# Nanobody variants against a clostridial PilZ domain-containing protein

The target, a PilZ domain-containing protein from Clostridia: MFFNSKKTKAKKENEARLKRINNFEVRYVTTRDPNQYGESIIGKGCVINILNNQFIIQSDSNVIFTHSIESLQCSELMSQNGIILSYTDDKTGEYVEVIAYYKYHRK

The starting nanobody, numbered sequentially rather than by an antibody scheme: QLQLVESGGGLVQAGGSLRLSCTASGSANAMGWFRQGPGKEREFVAYIRIIFDSTYYADSVKGRFTISRDNAKNTLYLQMNSLKSEDTAVYYCAARNYALGGTYVWGKGTRVTVSS

Modelled complex:
């Protein structure tokens, strides 16, 4: 076990949160630029699939988003109707943020 | 398949200008330029987040380089002004989209040599 057990526990809780939404239906997927106001839709009518440690959002066979669950941060929206997915791009240092809005008929 | 083809590299005198082009065969969420100088690791130069048309620059090139895009031609440009010898490198066009899991598609590169 690493000396920094708080980070390890937070990572495991984050991964568990992602796994709980496996197979969820998603009405919209959007993205934001941290330096600008507003959202832009990048996908509609999607499903969340976790496969081989990858968190995948896809519409039929069209992949909208994928990222390793080990390095993907998540935070549920205050409305609880969606989840914010984020990571820092290792080549540019920029914050990347994608928001998946659950299909409303599921809770 | 997203493919990237760079052009516009060459030999230029210090203080001069050069414009690089990169034509893309598909869509991306961000496109940009990286460079690799002799004996150095590949480093970030500039990029555009395409959806928002927002631009980002490495500190070493701010005020001298301008990144831009022609949506109709699906072509990315890098205008390089006030060139210095330390700008000598192979310049790579790069593209990313959210479906690629944080990975980049790279062009083959175009060489820029700045002579004093």
């Amino acid at each position: 076990m690493f000396f920094n057990s708080k980070k390890t526990k937070a990572k495991k809780e984050n991964e568990a949160r992602l796994k709980r939404i496996n197979n969820f239906e998603v009405r919209y997927v959007t993205t934001r630029d941290p330096n600008q106001y507003g959202e832009s839709i990048i996908g509609k009518g999607c499903v969340i699939n976790i496969l081989n440690n990858q968190f995948i959002i896809q519409s039929d066979s069209n992949v909208i988003f994928t990222h390793s669950i080990e390095s993907l941060q998540c935070s549920e929206l205050m409305s609880q109707n969606g989840i914010i997915l984020s990571y820092t791009d290792d080549k540019t240092g920029e914050y990347v943020e994608v928001i998946a809005y659950y299909k409303y008929h599921r809770k | 398949q997203l493919q990237l083809v760079e052009s516009g590299g060459g030999l230029v005198q210090a203080g001069g200008s050069l414009r690089l082009s990169c034509t893309a065969s598909g869509s991306a969420n961000a496109m940009g330029w990286f460079r690799q100088g002799p004996g150095k690791e590949r480093e970030f130069v500039a990029y555009i987040r395409i959806i928002f048309d927002s631009t980002y620059y490495a500190d070493s090139v701010k005020g001298r380089f301008t990144i831009s895009r022609d949506n109709a031609k699906n072509t990315l440009y890098l205008q390089m002004n006030s060139l210095k010898s330390e700008d000598t490198a192979v310049y790579y066009c790069a593209a990313r989209n959210y479906a690629l899991g944080g990975t980049y598609v790279w062009g083959k590169g175009t060489r820029v040599t700045v002579s004093s």

All structures and binding effects described here are computed predictions, not measurements.

## Around target Thr31 and Asp33

Does replacing binder Phe52 with Asp give a firmer predicted grip than the starting design, our first reference?

Result: No, a weaker one. Phe52 lies against target Thr31, Arg32, Asp33 and Ser40, whereas Asp touches target Pro34 and Asn35. A small, charged group probably cannot cover the ring's surface.

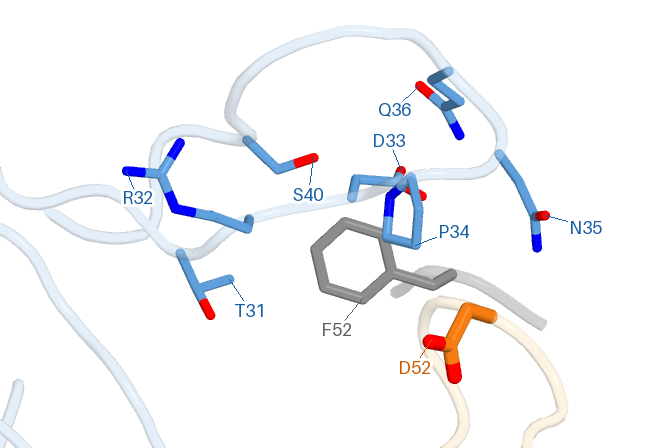
Phe52 to Asp, with the old side chain gray, the new one orange, and target residues including Thr31, Asp33 and Pro34 blue. These views use one predicted model apiece and draw its polar contacts as dashes; a bond that most other predictions lack is treated as absent in the text.

Is predicted binding up, down or flat after binder Tyr98 to Trp?

Result: About flat, so Tyr stays. Trp loses the hydrogen bond to target Thr31 and contact with Phe65, but still meets target Ile42, Val96 and Val98. Either aromatic ring seems to suit this hydrophobic patch.

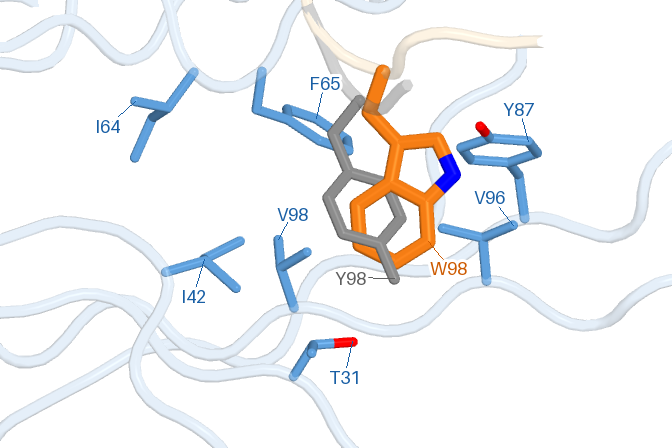
Tyr98 to Trp among target Ile42, Phe65, Val96 and Val98.

Would binder Arg49 to Glu be a predicted gain or loss?

Result: A large loss. Arg49 hydrogen-bonds to target Thr31 and the Arg32 backbone, while the variant cannot be placed reliably. Nearby target Asp33 may repel the new acid.

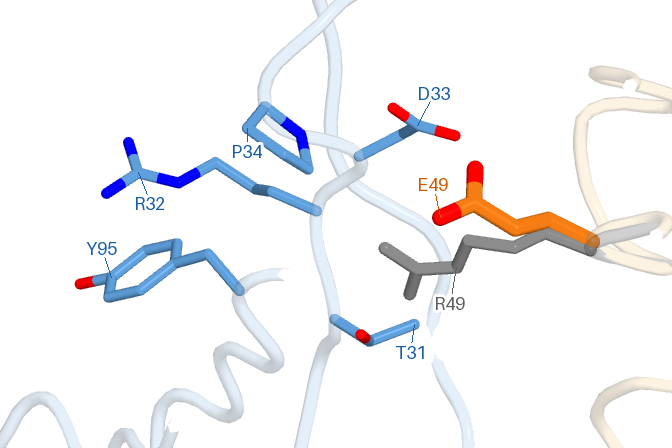
Arg49 to Glu, overlaid on the reference pose, near target Thr31, Arg32 and Asp33.

## The target's strands and the edge at Asp89

Which way does modelled affinity move with binder Arg96 to Leu?

Result: It stays roughly put, and Arg remains. The salt bridge to target Asp89 disappears, perhaps offset by new hydrogen bonds from binder Arg49 and Ala99 to target Tyr95 and Thr66, respectively.

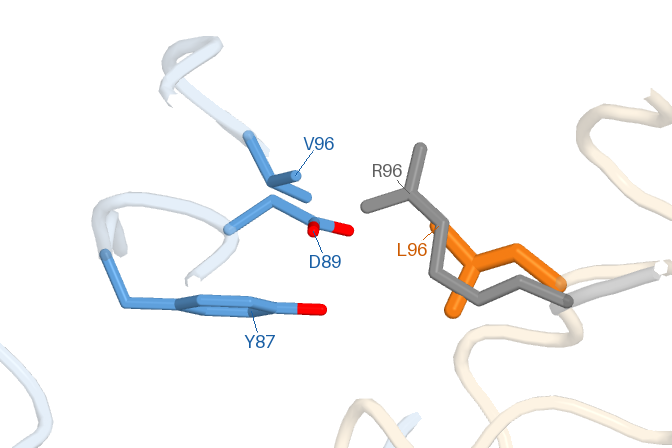
Arg96 to Leu beside target Tyr87, Asp89 and Val96.

Is the target predicted to be held more firmly after binder Tyr98 to Thr?

Result: No, less firmly. Thr keeps the backbone pairing with target Thr66 and still touches Phe65, but no longer reaches target Thr31, Ile42, Val96 or Val98. A new hydrogen bond to the target's Ile64 backbone apparently cannot compensate.

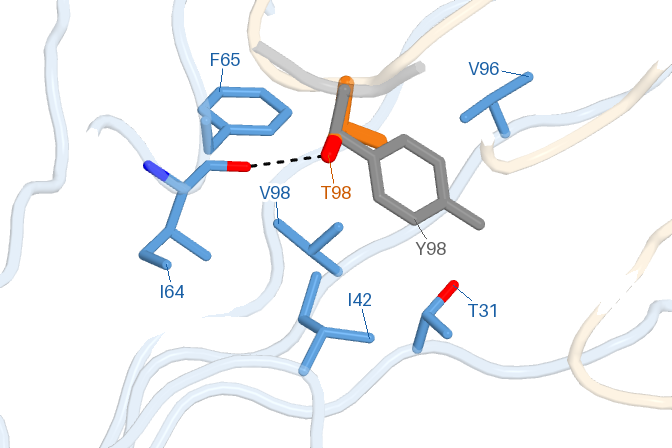
Tyr98 to Thr near target Ile64, Phe65 and Val96.

Up, down or flat: expected binding after binder Tyr47 to Asn, Tyr98 to Asn and Tyr104 to Arg?

Result: Far down, with no dependable binding geometry. The design gives up rings that meet target Thr92 and Glu94, the hydrophobic patch, and target Asp89 and Lys91. No replacement can be blamed individually.

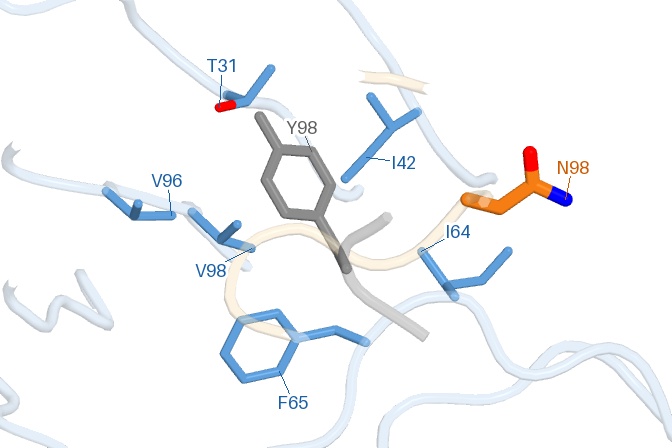
Tyr98 to Asn, overlaid on the reference pose, near target Ile42, Phe65 and Val96.

Is binder Ala99 to Trp a gain or a loss for computed binding?

Result: A heavy loss. Ala99 sits against target Val63, and the variant has no trustworthy placement. There is probably too little room for an indole ring.

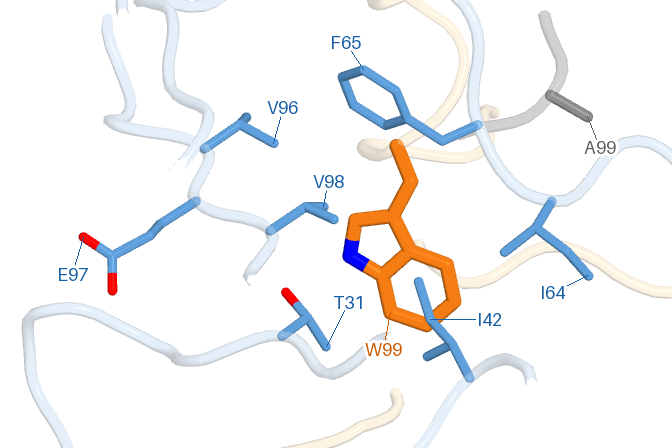
Ala99 to Trp, overlaid on the reference pose, near target Ile64, Phe65 and Val98.

Where does predicted affinity go with binder Arg96 to Lys?

Result: Upward, and this design becomes the reference. Lys keeps the salt bridge to target Asp89 and adds one to Glu94, suggesting that its charge fits better between these acids. Binder Ala99 also gains a backbone hydrogen bond to target Thr66, while binder Tyr98 loses its bond to target Thr31.

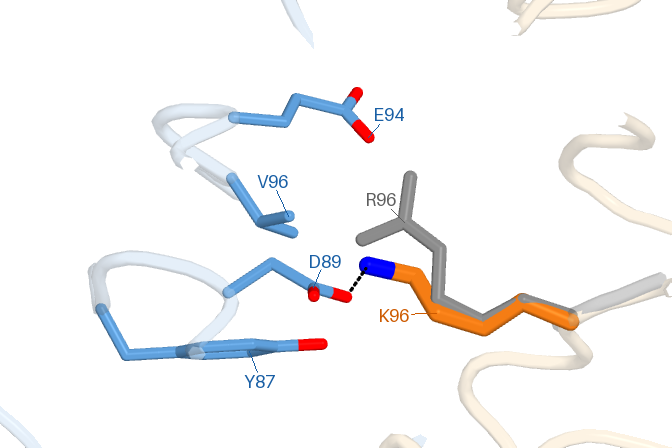
Arg96 to Lys beside target Asp89 and Glu94.

Do binder Ile51 to Asn, Gly101 to Tyr and Tyr104 to Arg tighten the modelled hold?

Result: No, they loosen it. Asn hydrogen-bonds to target Ser40, the new Tyr meets target Gln54, Thr66 and His67, and Arg forms a salt bridge with target Asp89. However, binder Trp106 loses target Lys91. Added contacts need not improve a design.

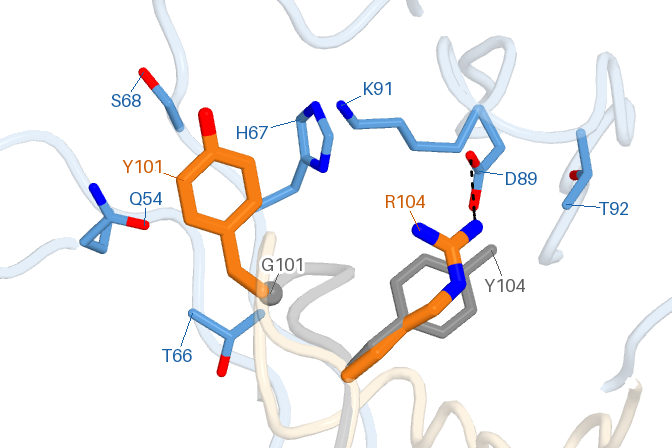
Tyr104 to Arg and Gly101 to Tyr, with target Gln54, His67, Asp89 and Lys91.

Does predicted binding rise, fall or hold level with binder Tyr98 to Asn alone?

Result: It falls steeply. Tyr rests on target Phe65, Val96 and Val98, whereas the Asn design finds no convincing fit. A short, polar amide seems poorly matched to these nonpolar neighbours.

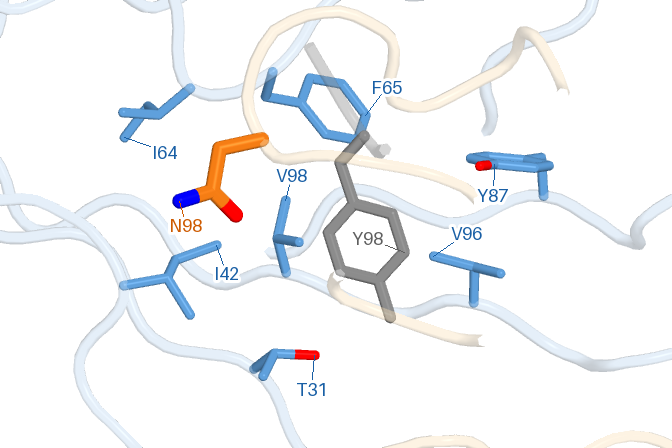
Tyr98 to Asn, overlaid on the reference pose, facing target Phe65, Val96 and Val98.

## The target loop from Arg32 to Gln36

Should we expect a gain or a loss from binder Phe52 to Tyr, Ser54 to Ile and Tyr104 to Glu?

Result: A large predicted loss, with the geometry left uncertain. Ile lacks the hydroxyl for hydrogen bonding to target Asp33, and Glu may be repelled by target Asp89. Neither effect is separable from that of the altered ring.

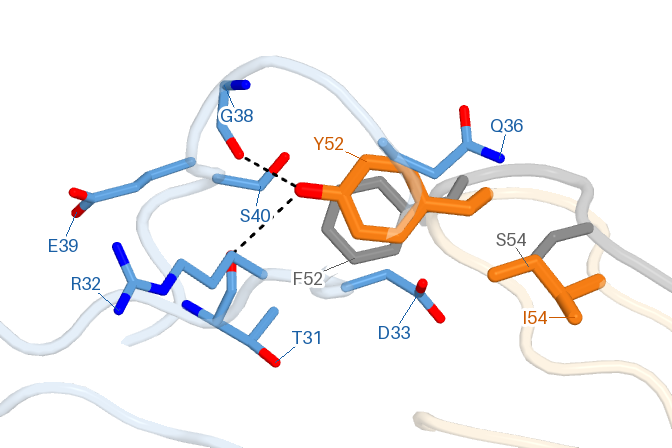
Phe52 to Tyr and Ser54 to Ile near target Asp33, Gln36 and Ser40.

Which way does computed affinity move with binder Phe52 to Lys, Ala99 to Ser and Gly101 to Gln?

Result: Sharply downward. Ser still touches target Val63, and Gln retains backbone pairing with target Thr66. Lys trades the ring's broad contact for a hydrogen bond to the target's Tyr37 backbone, and binder Arg49 loses its salt bridge to target Asp33. The missing ring is a plausible but unproven cause.

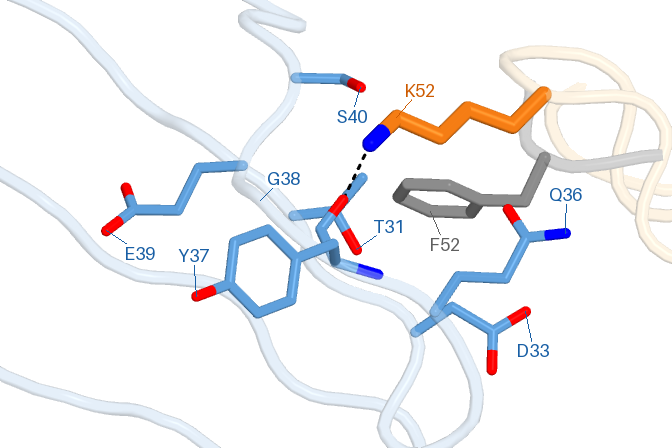
Phe52 to Lys near target Asp33, Tyr37 and Ser40.

Does binder Arg49 to Tyr secure the target more firmly in the prediction?

Result: No, far less firmly, and no reliable complex emerges. In this reference, Arg49 forms salt bridges with target Asp33 and Glu94. Since neutral Tyr fares badly as well as Glu, the long, positive side chain itself probably matters.

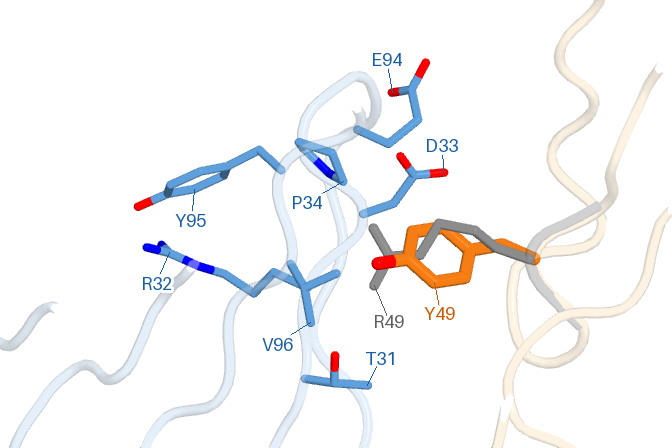
Arg49 to Tyr near target Thr31, Asp33 and Glu94.

## The target turn from Asp89 to Glu94

Up, down or flat: modelled binding after binder Tyr104 to Arg alone?

Result: Down. A salt bridge replaces the hydrogen bond to target Asp89, but binder Trp106 again loses target Lys91. Placing a positive charge against that lysine may cost more than the bridge returns.

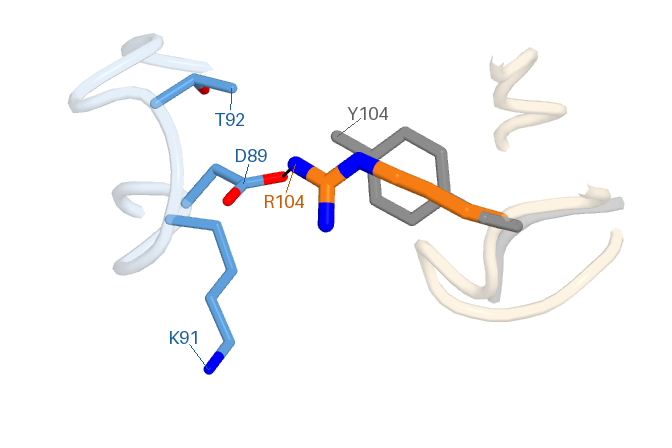
Tyr104 to Arg beside target Asp89, Lys91 and Thr92.

Would binder Tyr47 to Leu help or hurt predicted binding?

Result: It helps, giving a new reference. Leu still touches target Glu94 but drops the hydrogen bond to it and the contact with target Thr92. Binder Tyr98 now bonds to that glutamate, and binder Tyr56 meets target Gly93 and Glu94, so the benefit may be indirect.

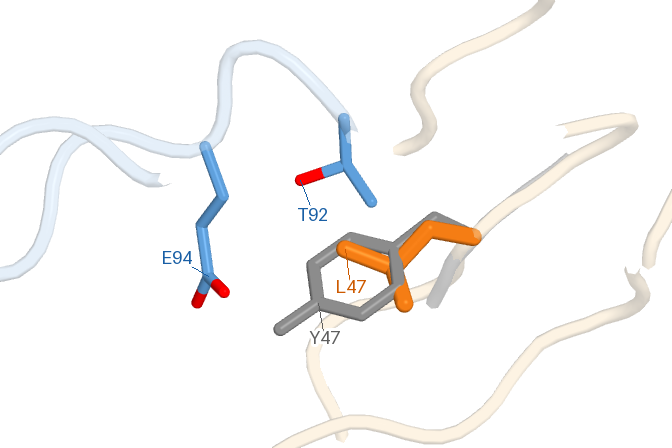
Tyr47 to Leu beside target Thr92 and Glu94.

## Both target loops and the strands alongside

Where does expected affinity go with binder Phe52 to Val, Lys96 to Arg and Tyr104 to Asp?

Result: Far downward, without a credible placement. The design removes the ring against the target's Asp33 loop, undoes a favorable replacement and puts an acid near target Asp89. Any of these could contribute.

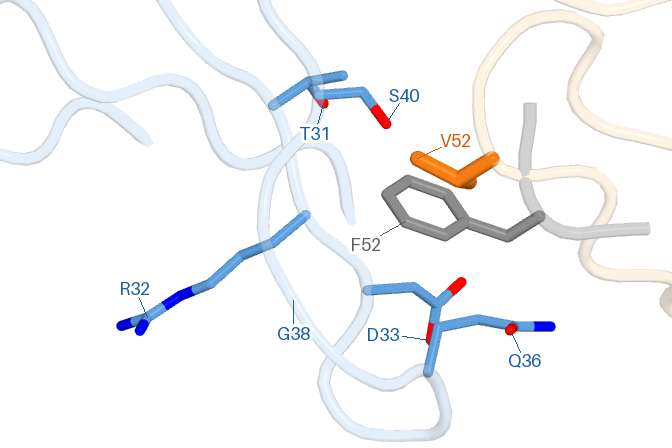
Phe52 to Val near target Thr31, Asp33 and Gln36.

Is the predicted hold firmer with binder Leu47 to Tyr, Gly102 to Pro and Tyr104 to Leu?

Result: Yes, and all three enter the reference. Where Gly only grazes the surface, Pro rests against target His67 and Tyr87 and may stiffen the binder loop. Leu104 exchanges a hydrogen bond to target Asp89 for contact with target Lys91, and the restored Tyr47 regains target Thr92. The credit belongs to the combination.

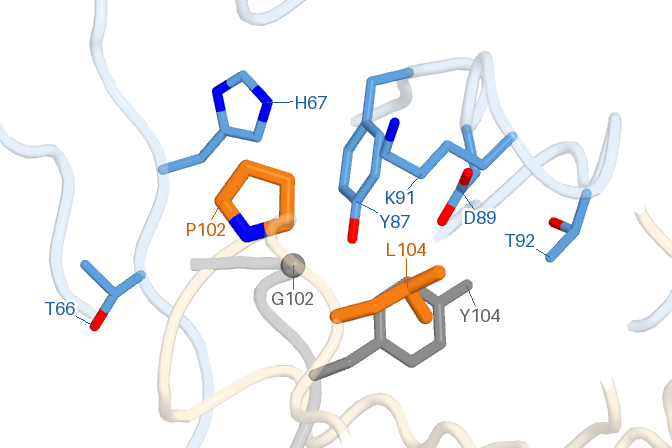
Gly102 to Pro and Tyr104 to Leu, with target His67, Tyr87 and Lys91.

Is computed binding up, down or flat after binder Phe52 to Val alone?

Result: Far down, with no clear docking arrangement. Phe spans target Thr31, Arg32, Asp33, Gln36 and Ser40. Val is also hydrophobic, so the ring's reach and flat shape appear to matter.

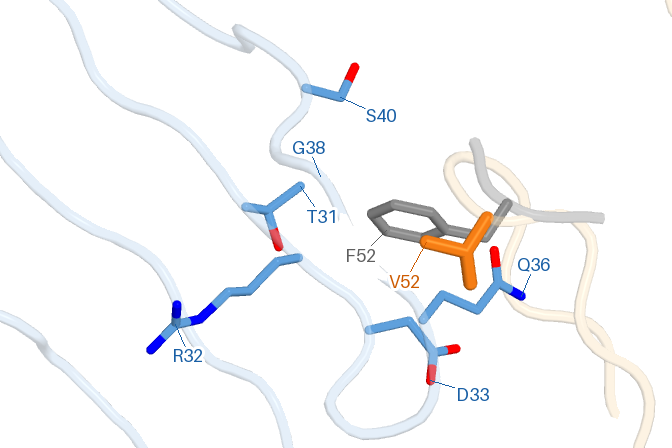
Phe52 to Val, overlaid on the reference pose, near target Arg32, Gln36 and Ser40.

Would binder Lys96 to Gln be a predicted gain or loss?

Result: A large loss, leaving the binder's position unresolved. Neutral Gln cannot keep the salt bridge to target Asp89. Yet Leu is tolerated in the starting design, so the need for charge may depend on the surrounding residues; the contacts do not settle this.

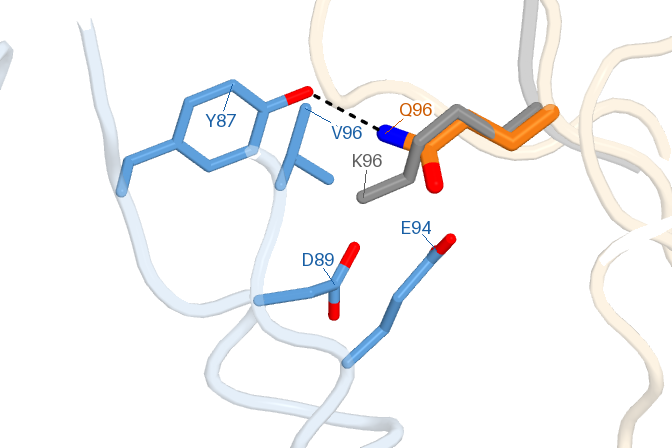
Lys96 to Gln near target Tyr87, Asp89 and Glu94.

## The whole interface

The best design carries binder Arg96 to Lys, Gly102 to Pro and Tyr104 to Leu, and is predicted to bind far better than the start.

Its sequence: QLQLVESGGGLVQAGGSLRLSCTASGSANAMGWFRQGPGKEREFVAYIRIIFDSTYYADSVKGRFTISRDNAKNTLYLQMNSLKSEDTAVYYCAAKNYALGPTLVWGKGTRVTVSS

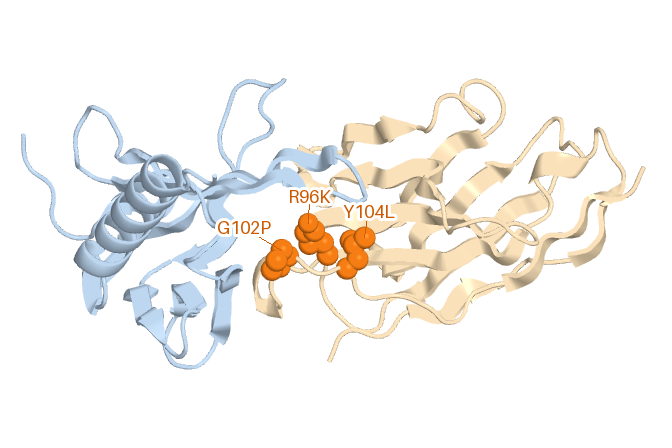
The final complex, with the target pale blue, the binder pale orange and side chains that differ from the start as orange spheres.

What does this target want from a binder? The predictions favor aromatic anchors: binder Phe52 against the target's Asp33 loop, and Tyr or Trp at binder position 98 on the hydrophobic patch around target Val96 and Val98. They also favor well-placed positive charges, with binder Arg49 between target Asp33 and Glu94, and binder Lys96 beside target Asp89.

Around these anchors, they favor a small residue at binder position 99 and, as a set, binder Tyr47, Pro102 and Leu104, although Leu also serves at 47 in an earlier reference. They argue against shrinking either aromatic anchor, exchanging binder Arg49 for Glu or Tyr, and placing Gln at 96, Trp at 99 or Arg at 104 in the binder, even though the last offers a salt bridge.